Edits to a minibinder against CheW

The target was the chemotaxis protein CheW from Pseudomonadota.

Target sequence: MSASAVVPGTSAPAPQGSEPLQYLTFSADQEMYAVNTLSVREIIEYSQVTSVPMMPEFLRGVINLRGSVVPVVDLKARFGKGVTDLGSRTCIVILEAAKEGESQVLGVVVDSVSEVIEILDIDIKPAPAFGNLIRTDFIRGMTKVRGAFVTLLQIEQVLCVDEIAGLMRA

Starting binder sequence: SAFRFHILKKLLTILLFRLQRRYRRLKAKYGEEARGMMREIRDKGFKEFKERYGVSDKEFEEILEEAKKEHDFSFLDELN

Co-folded model of the target and the binder:
């Protein structure tokens, strides 16, 4: 939820120096991931997801979010690791992903949400060229939080709009 | 419940960071007039949060106080 935001006038210059960005951390398949909070529209408790016949494993189905139909991606399955085992902490994180000036709202199933944290750009390392647990094009970068690795996702790649849109047209 | 409160705290925290970013941009563009603009934006955002999630004023203040323990949202004091 955000306030109405029509701001008149010209854009201010970009801030000087490194400024922390805020990330929502969450778990999927015993690994920690994060997305930029600017992409987060909502977090809801997992409940009924309406399955859509003949869809790949990673497309869990759709939900009705205040009158809008929102596709729901199972993040563990998107990573090729089987469907999420539903538990008492299972959430759907509603994300807005942009591609070439278009935006799409999708939900992702996660095992649990953890915290909102600030991460300085200097603390983000690039992903290795190979050996990653997930596709390298899904990774914006990696950081350590209290000794544990957190993978920052390229949500626009994870939630490829054209791939999902093509599947939903069936 | 404790799980619902946990989720609402994350959502309010995200809203507060967005308000803080908006305030920083408004101050850079409009100087001292940004404060009044930001009060209106804050009030609308808080009202919409309470309505969307069915949160009483008392519960909202509890969530807000918990979020403020985790992060520096002292910019809110500038708006009073």
């Amino acid at each position: 939820m955000s306030a109405s935001a029509v701001v008149p006038g010209t854009s201010a210059p970009a801030p000087q120096g490194s400024e922390p960005l805020q990330y929502l951390t969450f778990s999927a398949d015993q690994e920690m991931y994060a997305v930029n909070t600017l992409s987060v529209r909502e977090i809801i408790e997992y409940s009924q997801v309406t399955s859509v016949p003949m869809m790949p494993e990673f497309l869990r189905g759709v939900i009705n979010l205040r009158g809008s139909v929102v596709p729901v991606v199972d993040l563990k399955a998107r990573f090729g690791k089987g469907v999420t085992d539903l538990g008492s902490r299972t959430c759907i994180v509603i994300l807005e992903a942009a591609k070439e000036g278009e935006s799409q709202v999708l939900g992702v199933v996660v095992d649990s949400v953890s915290e909102v944290i600030e991460i300085l750009d200097i603390d983000i390392k690039p992903a290795p060229a190979f050996g990653n647990l997930i596709r390298t094009d899904f990774i914006r970068g990696m950081t350590k939080v209290r000794g544990a690795f957190v993978t920052l996702l390229q949500i626009e790649q994870v939630l490829c709009v054209d791939e999902i849109a093509g599947l939903m047209r069936a | 419940s404790a799980f619902r409160f946990h989720i609402l705290k994350k959502l309010l925290t995200i809203l507060l960071f967005r308000l803080q970013r908006r305030y920083r941009r408004l101050k850079a563009k409009y100087g001292e007039e940004a404060r009044g603009m930001m009060r209106e934006i804050r009030d609308k955002g808080f009202k919409e949060f309470k309505e969307r999630y069915g949160v009483s004023d008392k519960e909202f203040e509890e969530i807000l106080e918990e979020a403020k323990k985790e992060h520096d949202f002292s910019f809110l004091d500038e708006l009073n």

All structures and binding outcomes described here were computed, not measured.

1. Once F17L/R18L was introduced, the predicted interaction weakened sharply. In the binder's first helix, Phe17 had rested against target Gln22, Val116 and Glu118, while Arg18 had hydrogen-bonded to the backbone of target Thr37, Leu38 and Val40. Leucine offers neither a broad ring nor a side-chain hydrogen-bond donor. Either loss could have mattered, but the variant could not be placed reliably on the target.

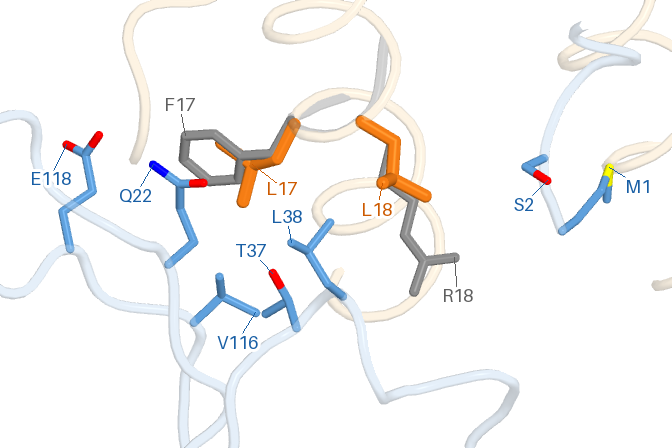
F17L/R18L laid onto the earlier pose near target Gln22, Thr37, Leu38 and Val116, with old side chains gray, new ones orange and target residues blue. Dashes in these pictures mark polar contacts in a single prediction; the text goes by what most predictions agree on, which may be fewer bonds.

2. Bearing F17T/R22L, the binder was predicted to bind much less strongly than the working design, and its placement was again uncertain. Binder Arg22, also in the first helix, had only grazed target Ala3, Ala5 and Val7. Shrinking the well-packed Phe17 to threonine was therefore the likelier cause, although the edits were not tested separately.

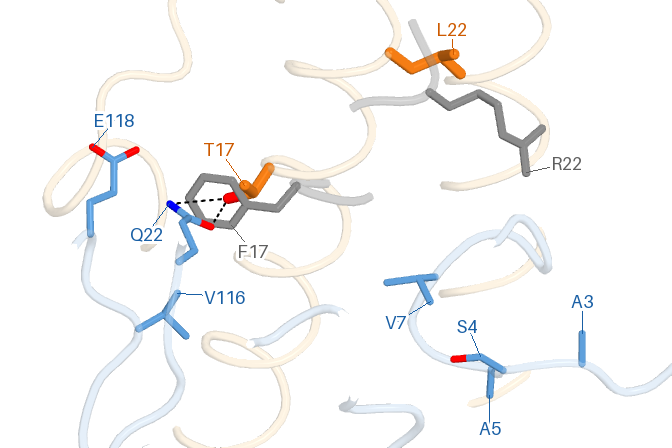
F17T/R22L with target Ala3, Ala5, Val7, Gln22, Val116 and Glu118.

3. Relative to the working design, E48M/R52Q gave an essentially equivalent binder in the prediction. Both positions lie in the binder's second helix, and Met48, like Glu48, only brushed the target's N terminus. Binder Arg52 had lain against target Met1 and the like-charged Arg66, whereas Gln52 made light contact with target Glu42 and Arg66. Any relief of repulsion may have been offset by lost packing. The edits were not kept.

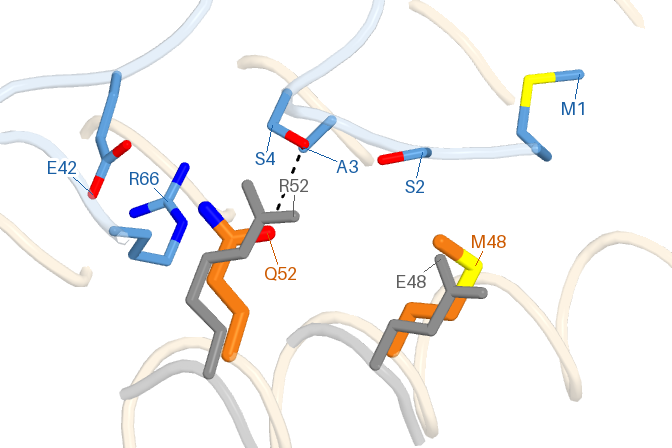
E48M/R52Q with target Met1, Ser2, Glu42 and Arg66.

4. The F17K/R22E variant, set against the working design, was a far weaker predicted binder and had no dependable pose. Lysine at binder position 17 could in principle pair with target Glu118, but its flexible chain would replace the ring's flat surface against target Val116 poorly. The charge reversal at binder position 22 may also have contributed.

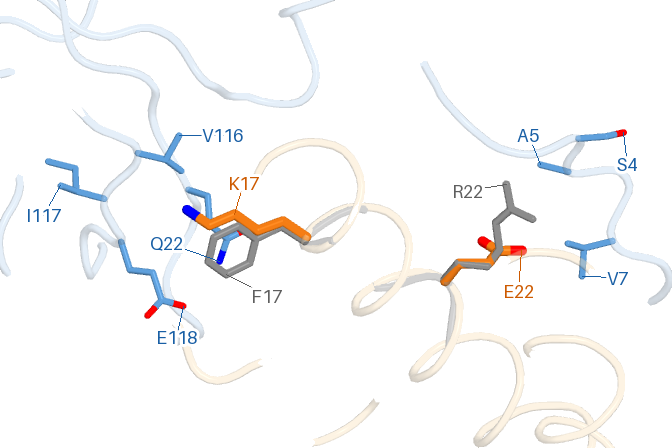
F17K/R22E laid onto the earlier pose near target Ala5, Val7, Gln22, Val116 and Glu118.

5. When E48K/R52M was applied, predicted binding stayed about level, and the working design was retained. Neither new side chain held a steady contact with the target. The binder shifted, its Arg24 losing a salt bridge to target Glu19 as its Arg21 settled against that residue. The original contacts of binder positions 48 and 52 thus appeared dispensable.

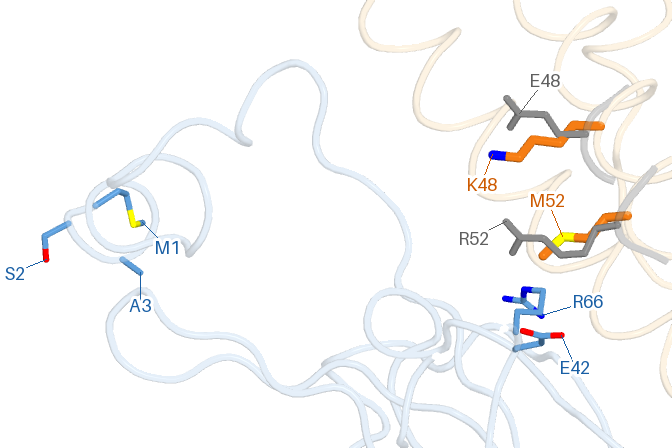
E48K/R52M with target Met1, Ser2, Glu42 and Arg66.

6. With K50H/R52F introduced, the modelled interaction weakened. Position 50, in the binder's second helix, had no lasting target contact before or after. Binder Phe52 lay against target Glu42 and Arg66, and the bridge from binder Arg24 to target Glu19 disappeared. That bridge had also been lost in variant 5 without penalty, so the contacts did not clearly explain the decline.

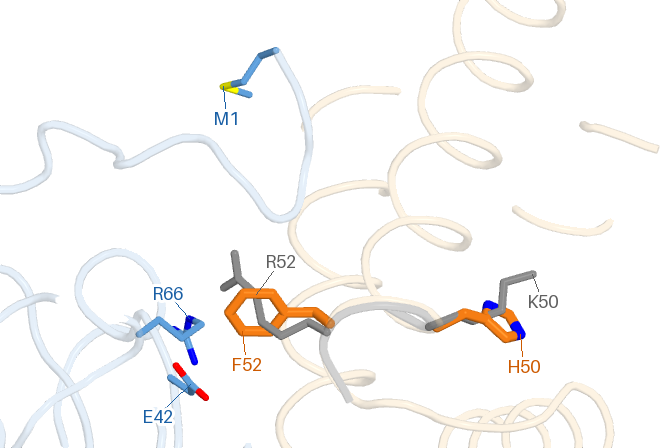
K50H/R52F with target Met1, Glu42 and Arg66.

7. Carrying F3L/L11R, the binder was predicted to bind more strongly, and this became the working design. Near the start of the first helix, Leu3 kept Phe3's packing against target Glu45 and Arg89 but no longer reached Cys91. Binder Leu11 had packed against target Glu42 and Ile43, which Arg11 only skimmed. The pose shifted, and binder Arg52 gained a salt bridge to target Glu42. Better seating and added positive charge near that acidic strand may have helped, but neither edit could be credited alone.

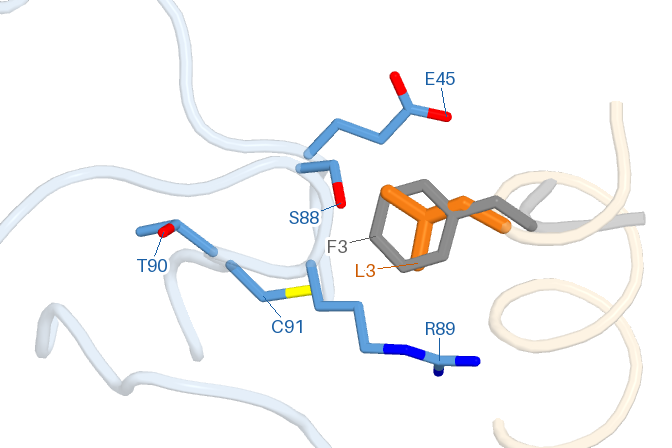
F3L with target Glu45, Arg89 and Cys91.

8. Compared with the working design, F17Y/Y53R made a better predicted binder and was carried forward. Binder Tyr17 preserved the ring's contacts with target Gln22, Val116 and Glu118. In the second helix, Tyr53 had packed against and hydrogen-bonded to target Glu42, and Arg53 instead formed a salt bridge with it, taking over from binder Arg52. Binder Ser1 and the backbone of Arg4 gained hydrogen bonds to target Glu45, and binder Lys10 gained packing against target Val113. Binder His71 lost its bond to the target's Val116 backbone. Keeping the ring while pairing opposite charges plausibly suited the site, though the two effects were not separated.

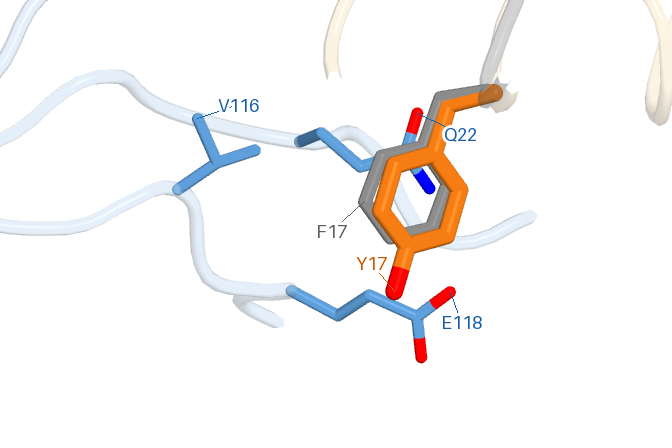
F17Y with target Gln22, Val116 and Glu118.

9. The H6Q/I7M variant was predicted to be a much weaker binder than the working design, with no reliable placement. In the binder's first helix, His6 had hydrogen-bonded to the backbone of target Val113, and Ile7 had packed along the target strand at Ile43, Ile44 and Glu45. Glutamine and methionine keep the polar and nonpolar character of these positions but are more flexible, suggesting that shape mattered at one or both.

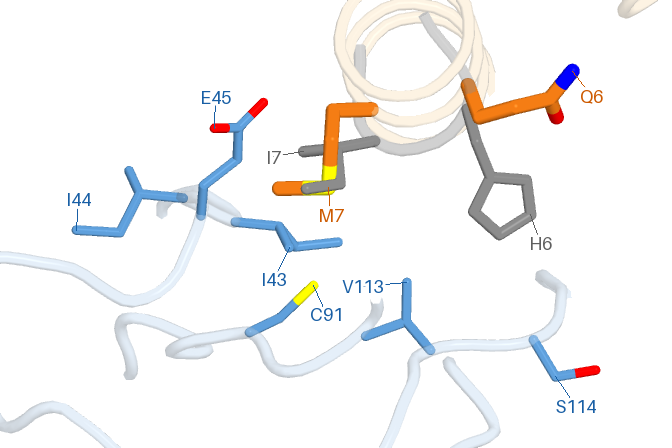
H6Q/I7M with target Ile43, Ile44, Glu45 and Val113.

10. When L3E/H6F was applied, predicted binding fell steeply. Binder Glu3 formed a salt bridge with target Arg89, but brought negative charge to a position that had packed against target Glu45. Binder Phe6 lay against target Val113 and could not make histidine's hydrogen bond. The pose moved, separating binder Ser1 from target Glu45 and binder Lys10 from target Val113 and Glu115. The new bridge evidently did not compensate.

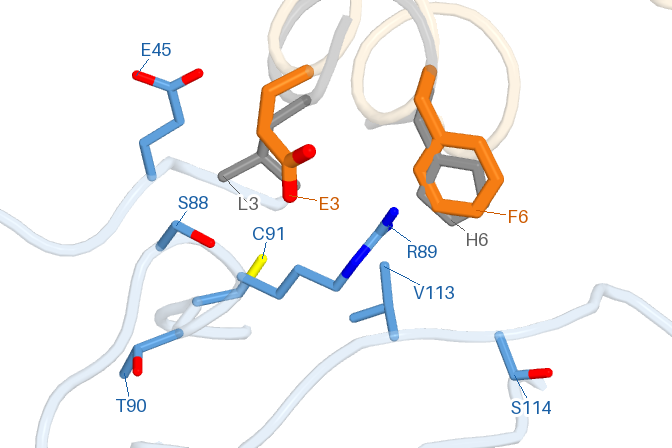
L3E/H6F with target Glu45, Arg89 and Val113.

11. Once L3R/T13I was introduced, the computed interaction weakened greatly. Binder Arg3 still packed against target Glu45 and Arg89 and added a hydrogen bond to the Ser88 backbone. Midway along the first helix, Ile13 contacted target Val116 as Thr13 had. Binder Arg18 gained packing against target Leu38, but binder Ser1 lost its bond to target Glu45, and binder Lys10 left target Val116. Positive charge beside target Arg89 may have been unfavorable, though the contacts hardly accounted for so large a drop.

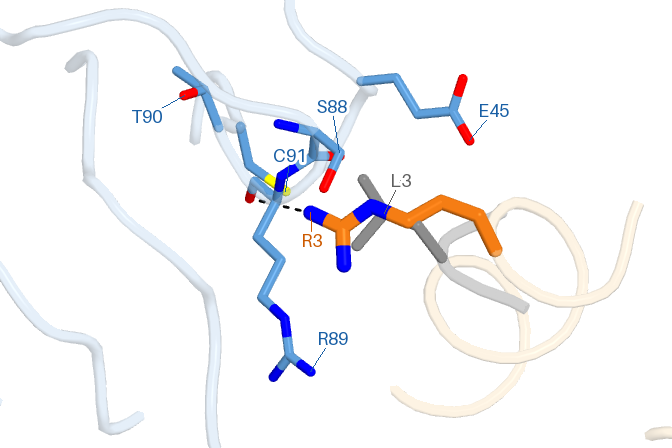
L3R with target Glu45, Ser88 and Arg89.

12. Bearing H6N/R11W, the binder was expected to bind less strongly. The shorter Asn6 made no steady target contact where His6 had reached the Val113 backbone. In the working design, binder Arg11 hydrogen-bonded to the backbone of target Arg41, and Trp11 kept such a bond while packing against Arg41 and Glu42. Binder Lys10 moved from target Val113 and Val116 to Ser114, and binder Ile14 gained contact with target Leu24. Binder Arg53, however, lost its bridge to target Glu42. The lost polar contacts probably outweighed the extra packing.

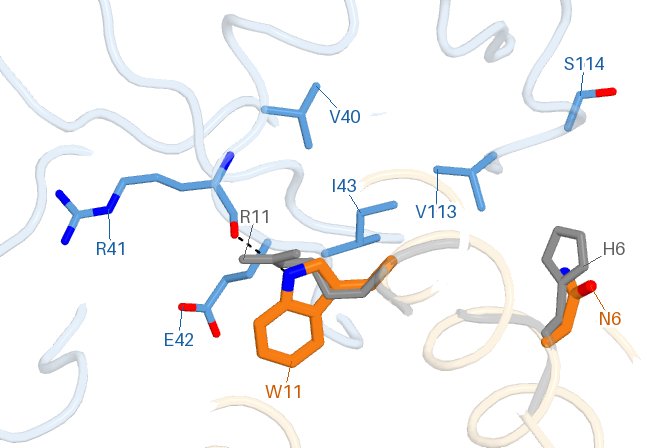
H6N/R11W with target Arg41, Glu42, Val113 and Ser114.

13. Relative to the working design, R4L/R53F produced a far poorer predicted binder. Leu4, in the first helix, only grazed target Glu45, to which the backbone of Arg4 had hydrogen-bonded. Binder Phe53 packed against target Glu42 without pairing with its charge. Binder Arg52 resumed that salt bridge, while binder Lys10 lost contact with target Val113. Removing positive charge beside both target glutamates was a plausible cause.

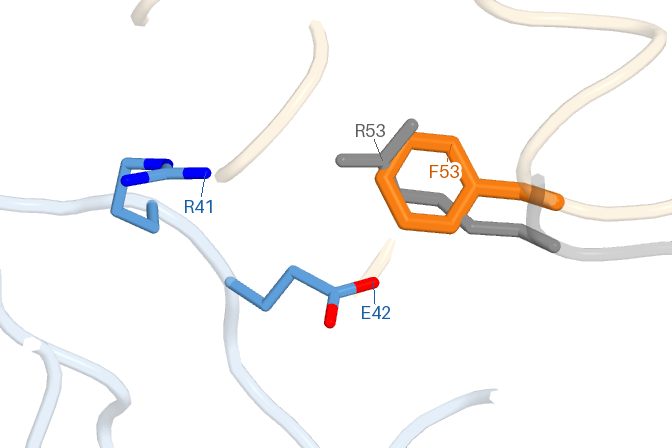
R53F with target Arg41 and Glu42.

14. The R4Y/I7V variant, set against the working design, was a weaker binder in the prediction. Binder Tyr4 kept the backbone hydrogen bond to target Glu45, which therefore did not require arginine. The smaller Val7 touched target Ile43 but no longer Ile44 or Glu45. Binder Arg53 gained a bond to the target's Ile43 backbone, and binder Lys10 left target Val116. Thinner packing at position 7, lost charge at position 4, or both may have been responsible.

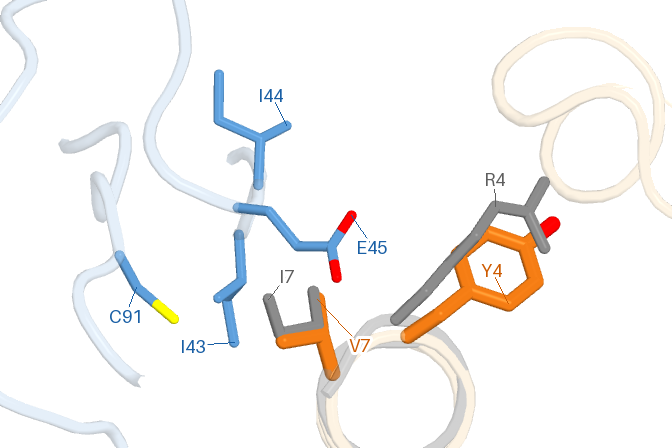
R4Y/I7V with target Ile43, Ile44 and Glu45.

15. When L3F/R11K was applied, predicted binding dropped markedly. The restored Phe3 again reached target Cys91, and binder Lys11 kept the bond to the target's Arg41 backbone while packing against Glu42. However, binder Ser1 and Arg4 lost their hydrogen bonds to target Glu45, and binder Lys10 lost contact with target Val113. The bulkier ring may have unseated the start of the helix, although an effect of Lys11 could not be excluded.

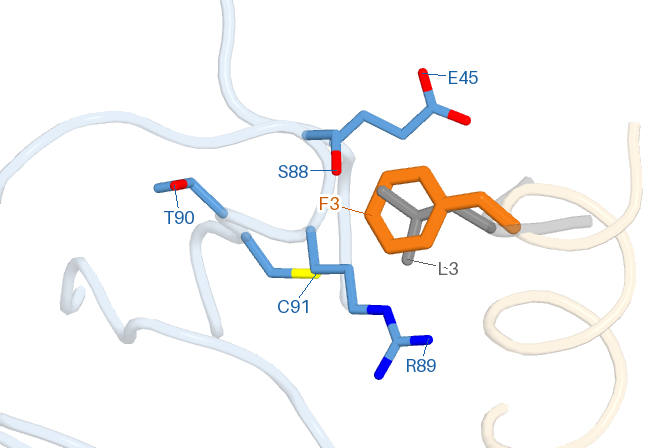
L3F with target Glu45, Arg89 and Cys91.

The best design overall was variant 8, carrying F3L/L11R/F17Y/Y53R. It was predicted to bind far better than the starting binder, with a confidently modelled interface.

Final binder sequence: SALRFHILKKRLTILLYRLQRRYRRLKAKYGEEARGMMREIRDKGFKEFKERRGVSDKEFEEILEEAKKEHDFSFLDELN

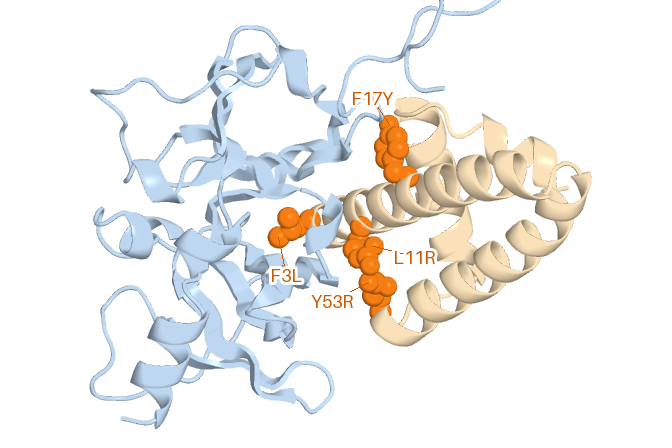
The final complex, with the target pale blue, the binder pale orange and side chains that differ from the start as orange spheres.

The predictions favored a binder whose first helix lay along the target's strands, with nonpolar packing flanked by hydrogen bonds. On the binder, that meant leucine at position 3 against target Glu45 and Arg89, histidine at 6 reaching the Val113 backbone, isoleucine at 7 along Ile43 to Glu45, and an aromatic ring at 17 over Gln22, Val116 and Glu118. Binder Lys10, Thr13 and Ile14 also covered target Val116. Arginine was favored at binder positions 11 and 18, bonding to the target backbone between Thr37 and Arg41, and at 53, pairing with target Glu42. Binder Ser1 and the Arg4 backbone held target Glu45, while positions 48 and 52 tolerated some change.

Because all edits were made in pairs, these single-position preferences remain inferences. The predictions argued against removing the ring at binder position 17, placing charge or extra bulk at 3, replacing His6 or Ile7, and trading the arginines at 4, 11, 18 and 53 for uncharged side chains.